# Nanobody design against a bacterial acyl-CoA thioesterase

Target, a bacterial acyl-CoA thioesterase: MEGFNFVVPVEVRFRDLDLLGHVNNAVIITYLETARIRYRMALMETTSLADVGLILAEVTCTYRSPAYYGEVLEVGVRVSEIGNKSFVMEYRIEEQKTRRLVATARSVQVAYDYEHQQTVPLSDEFIARAEALEGRPLRRSAS

Starting nanobody: QVQLVESGGGLVQPGRSLRLSCAASGYDIEFSLMAWYRQAPGKQRELVASIRIYARPKYADSVKGRFTISRDNGKNTVYLQMNSLKPEDTAVYYCNVGFEGYWGQGTQVTVSS

Predicted starting complex, target first:
């Protein structure tokens, strides 16, 4: 998949379909979450599911073509930009066999301290790990 | 606590094959970056191959098409299959795990007639 180093396969299940016989748009958002969680596991190098220090602030999804039962969707996911307290992830969903573009998406996550109920700066370690995985600088240009 | 044990090195003739293994303990390799490095006498340590879940393996240009990195999460082990070995592949091969960079002791590979 062009431009993506990290690609998660997701199988379309029968329960994912709406009455029109294709994947419900809201379910596509759950595929983004699956890929984002796997990315975070690889980033932090742990199978622990508890990254309670991040909040999803925004998700935007553009639907390009329907997906159907029995298809395997490849969800490419990457960090594209890192700010002080937040970072942007970008997504591309293609059907595995045909390479049909199913969706593109974007999300924003924010570092959050649940104990003190406030946003916090992203750690230098987090940023370094993301830049190593993506193979390039990711910090947002100053002003 | 983290231990990496390389094995499978040895003396072989040019054109032959070896399979290196790196068994990890105290560290789960499933979502970690795993790599093989090598160091020939008088040279700097260089990256040979790396592997990460959900990503394509990466290889040094000098080994592409001849070496294959793979892993077995059930055995917590990473492998390097080295085919069509050349004298210039002679080095100590090291396993390297994770962003923090844990190292094994190394295993000698010698390719000579």
């Amino acid at each position: 998949m062009e431009g993506f180093n990290f690609v998660v396969p997701v199988e379309v299940r029968f329960r994912d379909l709406d009455l029109l016989g294709h994947v419900n748009n809201a379910v596509i958002i759950t595929y983004l979450e699956t890929a984002r969680i796997r990315y975070r596991m690889a980033l932090m190098e742990t199978t622990s599911l508890a990254d309670v220090g991040l909040i999803l602030a925004e998700v935007t999804c553009t639907y390009r073509s329907p997906a159907y039962y029995g298809e395997v969707l490849e969800v490419g996911v990457r960090v594209s930009e890192i700010g002080n307290k937040s970072f942007v992830m970008e997504y591309r969903i293609e059907e595995q066999k045909t390479r049909r573009l199913v969706a593109t998406a974007r999300s924003v996550q924010v570092a959050y301290d649940y104990e003190h109920q406030q946003t916090v700066p992203l750690s230098d370690e987090f940023i370094a790990r993301a830049e190593a995985l993506e193979g390039r600088p990711l910090r947002r240009s100053a002003s | 606590q983290v231990q990496l044990v390389e094995s499978g090195g040895g003396l072989v003739q040019p054109g032959r094959s070896l399979r290196l293994s790196c068994a990890a303990s105290g560290y789960d390799i499933e979502f970690s970056l795993m790599a093989w490095y090598r160091q020939a006498p008088g040279k700097q340590r260089e990256l040979v191959a790396s592997i990460r879940i959900y990503a394509r393996p990466k290889y040094a240009d000098s080994v592409k098409g001849r070496f294959t990195i793979s892993r077995d999460n059930g055995k917590n082990t990473v492998y390097l299959q080295m085919n069509s070995l050349k004298p210039e592949d002679t080095a100590v091969y090291y396993c390297n795990v994770g962003f923090e960079g844990y190292w094994g002791q190394g295993t000698q590979v010698t390719v000579s007639s």

The site on the target combines an N-terminal stretch (N5 and strand residues F6 to P9), a helix bearing R38, M41 and A42, the loop from E45 to T47, and helical residues E125, A128, R129, A132 and L133. All structures and binding effects here come from computation, not from experiment.

Mutations are always in the nanobody, which is numbered sequentially rather than by an antibody scheme. Each mutant is built on, and compared with, the best design so far.

## The three CDRs at the site

F31Y/S32A/M34S, in CDR1, is predicted to improve binding and is carried forward. Y31 keeps the phenylalanine's contacts with target R38, M41, A42 and T47 and adds E45. A32 lies against target E45 as serine did, position 34 has no steady contact, and nanobody Y27 gains a hydrogen bond to E45. Closer engagement of this glutamate may explain the gain, though no single mutation can be credited.

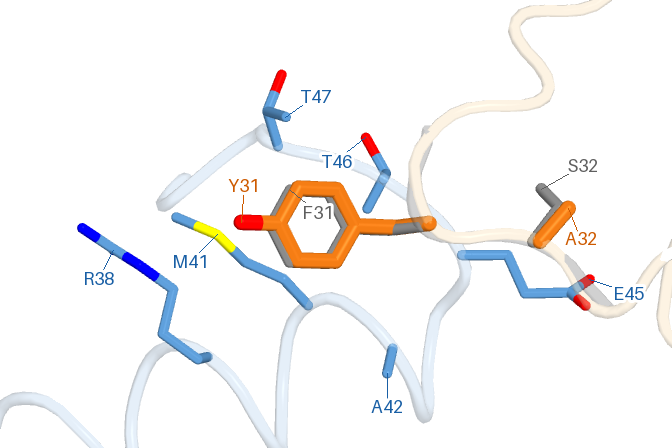
F31Y and S32A beside target R38, M41, A42 and E45 to T47, with old side chains gray, new ones orange and target residues blue. These views use one predicted model apiece and draw its polar contacts as dashes; the discussion ignores those that don't recur across predictions.

Y54M/A55S, in CDR2, is predicted to impair binding severely. M54 keeps the backbone hydrogen bond to target V7 and the contacts with F6, V8 and R38, but no longer reaches P9. S55 gains a hydrogen bond to the backbone of target N5, which apparently does not offset the pair's cost.

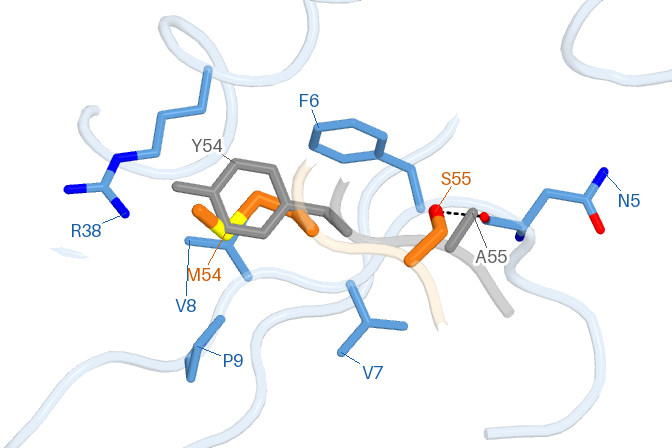
Y54M and A55S with target N5 to P9 and R38.

E30D/F99V is expected to be a weaker binder. In CDR3, valine preserves the backbone hydrogen bond to target E45 and touches E45 and R129, but gives up A128 and A132, probably because it is too short. Position 30 loses its faint contact with target T47. The hydrogen bond from nanobody Y27 to E45 also disappears, as does the unfavorable proximity of nanobody E100 to target E125.

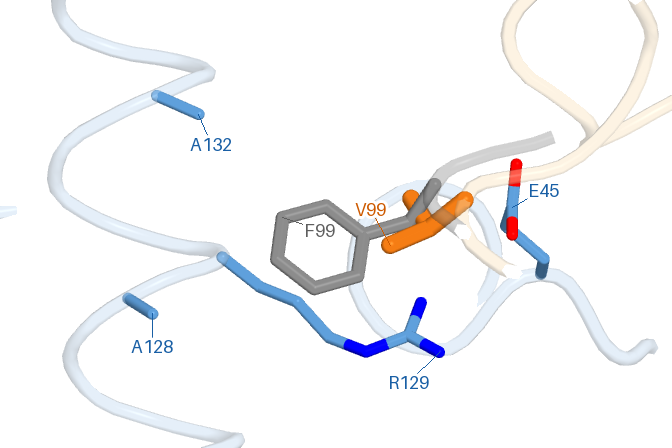
F99V with target E45, A128, R129 and A132.

D28T/I29L is predicted to be beneficial and joins the best design so far. Neither CDR1 position touches the target steadily before or after, so direct contacts do not explain the result. An effect on loop shape or charge is possible.

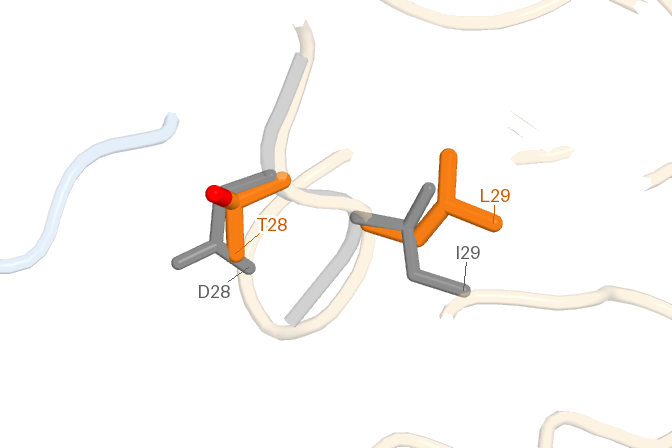
D28T and I29L, with no target residue near enough to be drawn.

## CDR2 against the target strand

Y54I/E100D is predicted to be strongly deleterious. In the best design so far, Y54 lies against target F6, V8, P9 and R38, and hydrogen-bonds to both the V7 backbone and R38. Nanobody E100 forms a salt bridge with target R129 while sitting near the like charges of E45 and E125. The mutant cannot be placed reliably on the target, and either substitution could be responsible.

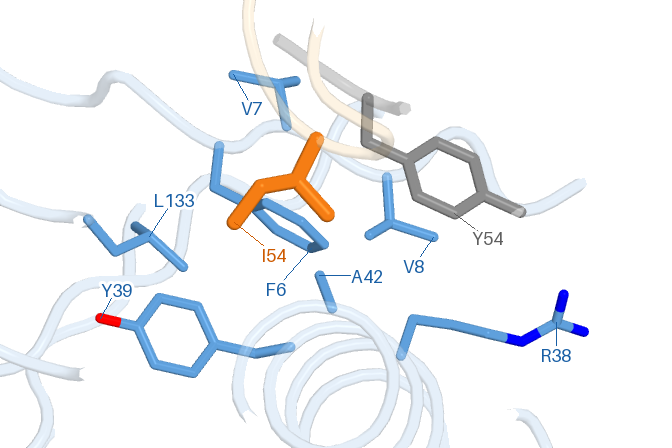
Y54I laid onto the earlier design's pose, near target F6 to V8, R38, Y39, A42 and L133.

Y54F is expected to be a much weaker binder, and its position on the target is uncertain. Phenylalanine retains the ring and lacks only the hydroxyl. This suggests that the hydroxyl, a natural hydrogen-bond partner for target R38, matters in addition to the ring's packing.

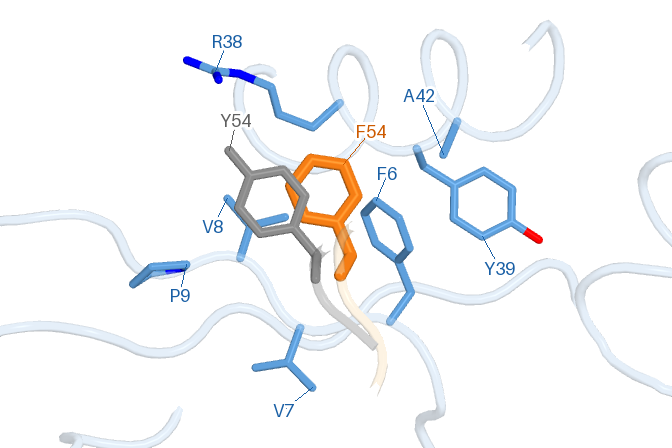
Y54F superimposed on the earlier pose, with target F6 to P9, R38, Y39 and A42.

Y54D is predicted to impair binding greatly, and no dependable complex emerges. Aspartate could in principle pair with target R38, but it is short and charged, a likely poor match for the nonpolar F6, V8 and P9 that tyrosine covers.

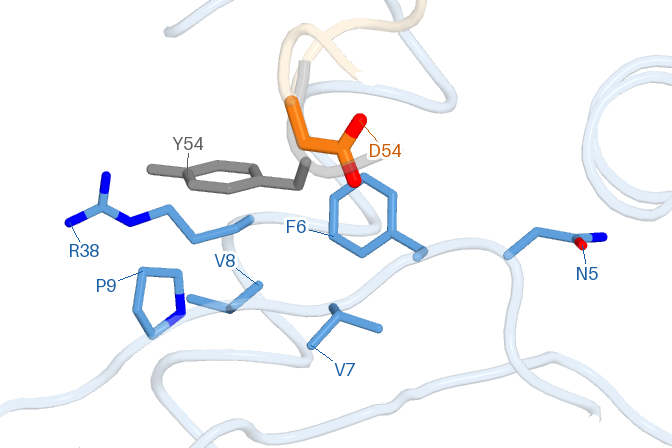
Y54D placed in the earlier pose, with target N5 to P9 and R38.

## CDR1 and CDR3 around target E45

For Y31D/G98L, the predicted effect is strongly deleterious. Y31 at this stage hydrogen-bonds to target R38 and rests against M41, A42, E45 and T47, while G98 only grazes E45. The mutant has no trustworthy binding geometry. Aspartate removes a broad ring and brings negative charge toward E45, and leucine adds bulk where there was no side chain; either could do harm.

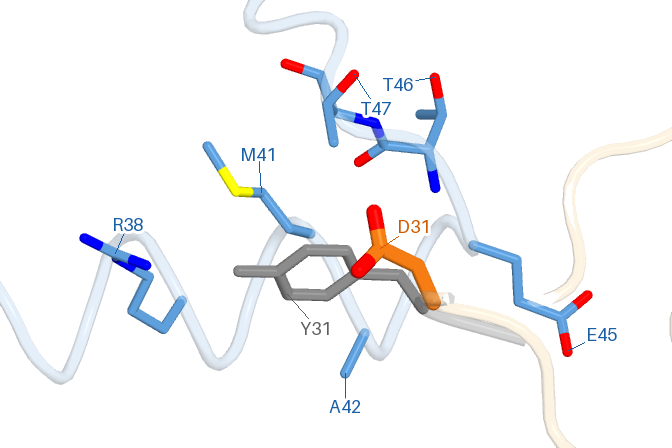
Y31D overlaid on the earlier pose, with target R38, M41, A42 and E45 to T47.

G98R is predicted to impair binding. An arginine near target E45 might seem a route to a salt bridge, but it makes no steady target contact. Nanobody A32 loses touch with E45, Y27 shifts its hydrogen bond to the E45 backbone, and R52 picks up target A42. The loops may need glycine's small size or flexibility to settle around the glutamate.

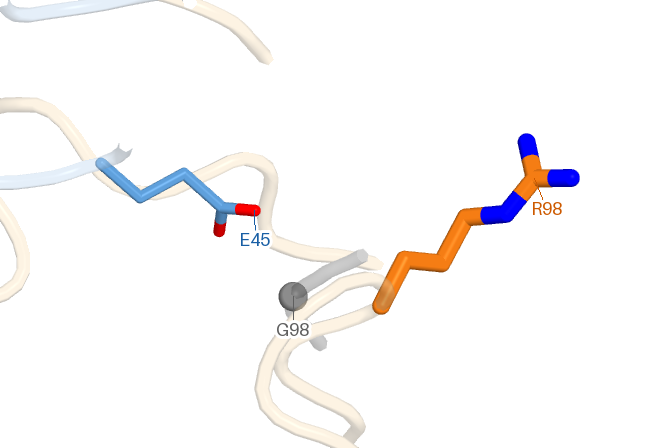
G98R beside target E45.

## CDR2 and the neighboring loops

A55M is predicted to improve binding and is kept. Alanine only brushes target N5, whereas methionine reaches N5, F6 and L133. Its long, flexible, nonpolar side chain probably helps by covering hydrophobic surface between the strand and the L133 helix.

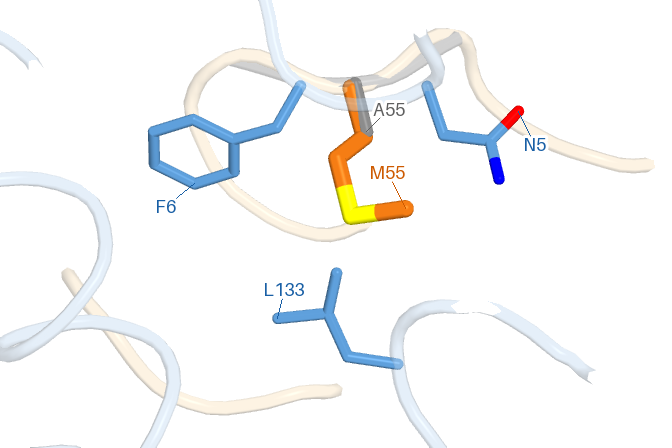
A55M with target N5, F6 and L133.

R52I/R56T/F99M is expected to be a far weaker binder. Position 52 trades target L133 for A42, and position 56 stays in marginal contact with N5. M99, like valine earlier, holds its backbone hydrogen bond to target E45 and touches E45 and R129, but misses A128 and A132. Nanobody Y27 also loses its hydrogen bond to E45. Reduced coverage of the helix from A128 to L133 is a plausible cause, although the mutations cannot be separated.

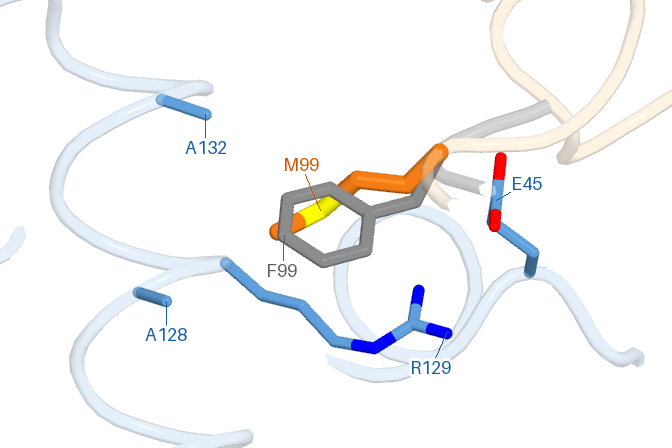
F99M with target E45, A128, R129 and A132.

A32L/L33D/Y54D is predicted to be highly deleterious, leaving the binding mode unresolved. Y54D was already very damaging alone, so this says little about the other two. They add bulk where A32 meets target E45, and a like charge where the L33 backbone hydrogen-bonds to it.

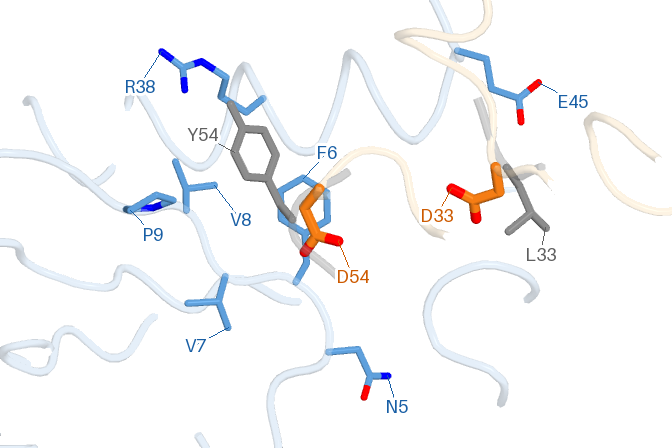
Y54D and L33D laid onto the earlier pose, with target N5 to P9, R38 and E45.

Y54M, now on its own, is predicted to impair binding. Methionine keeps the backbone hydrogen bond to target V7 and contacts with F6, V8 and R38. It loses the packing against V7 and P9 and the hydrogen bond to R38, which gains one from nanobody Y31 instead. Tyrosine's combination of ring and hydroxyl again seems important, though the contacts do not explain why methionine is better tolerated than phenylalanine was.

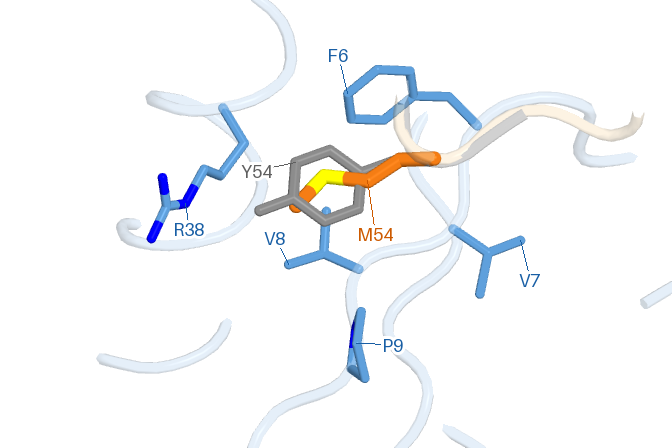
Y54M with target F6 to P9 and R38.

With I53V/G98R, the nanobody is expected to be a much weaker binder. V53 skims target F6 as isoleucine did and lightly touches A42, which nanobody R52 also meets. R98 again finds no steady partner, A32 again leaves target E45, and F99 loses target A128. The resemblance to G98R alone implicates the arginine, but the valine may add to the damage.

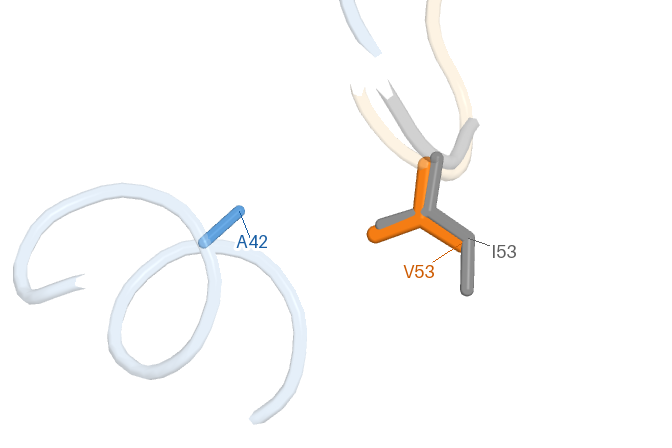
I53V near target A42.

L33I/R52T/R56K is predicted to impair binding severely, and the mutant has no reliable placement. Beforehand, the L33 backbone bonds to target E45, R52 lies against L133, and R56 just reaches N5. Threonine may be too short for L133, or isoleucine's branching may disturb the backbone at 33, but neither idea is tested separately.

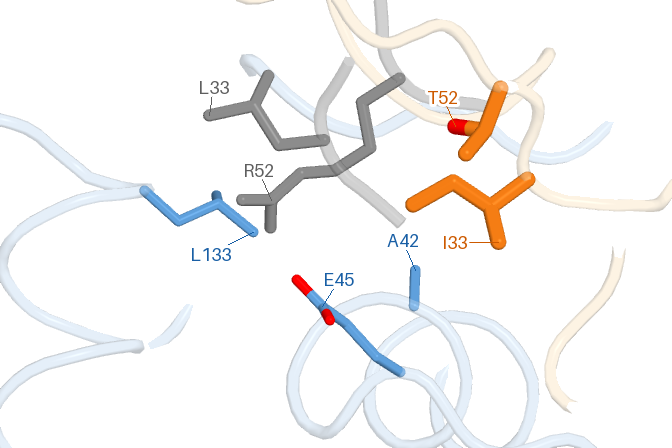
R52T and L33I superimposed on the earlier pose, with target A42, E45 and L133.

Y31F/M55Q/G98H is predicted to be strongly deleterious. F31 touches the same target residues as tyrosine. Q55 hydrogen-bonds to target N5 and its backbone and still meets F6, but lets go of L133, while H98 has no steady contact. As with G98R, nanobody A32 leaves target E45 and Y27 bonds to the E45 backbone; Y54 also loses its hydrogen bond to target R38. Lost nonpolar contact at 55 and bulk at 98 may both contribute.

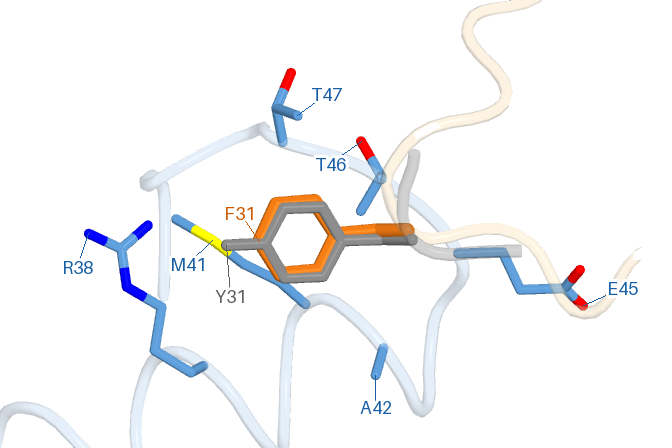
Y31F with target R38, M41, A42 and E45 to T47.

## The assembled interface

The best design overall carries D28T/I29L/F31Y/S32A/M34S/A55M. It is expected to be a much stronger binder than the starting nanobody, and its interface is modelled with confidence.

Final nanobody: QVQLVESGGGLVQPGRSLRLSCAASGYTLEYALSAWYRQAPGKQRELVASIRIYMRPKYADSVKGRFTISRDNGKNTVYLQMNSLKPEDTAVYYCNVGFEGYWGQGTQVTVSS

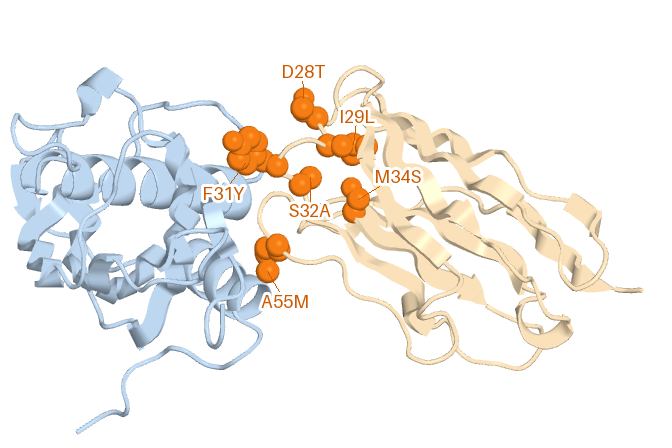
The final complex, with the target pale blue, the nanobody pale orange and side chains that differ from the start as orange spheres.

## What the target wants from a binder

The predictions favor tyrosine at nanobody position 54, covering target F6 to P9 and hydrogen-bonding to R38 and the V7 backbone. Beside it, they favor a long nonpolar side chain, methionine, at 55 to reach target F6 and L133.

Target E45 is the other focus, held by nanobody Y27 and the backbones of L33 and F99, with a small A32 alongside. An aromatic ring at 31 spans target R38 to T47, F99 covers A128, R129 and A132, and R52 meets L133. The preferences at 31, 32, 52 and 99 are less certain because they come from combined mutations.

The predictions argue against replacing Y54, even with phenylalanine, and against large side chains in place of G98. They also suggest avoiding the loss of nonpolar coverage at 55 or 99, even when new hydrogen bonds to target N5 are on offer at 55.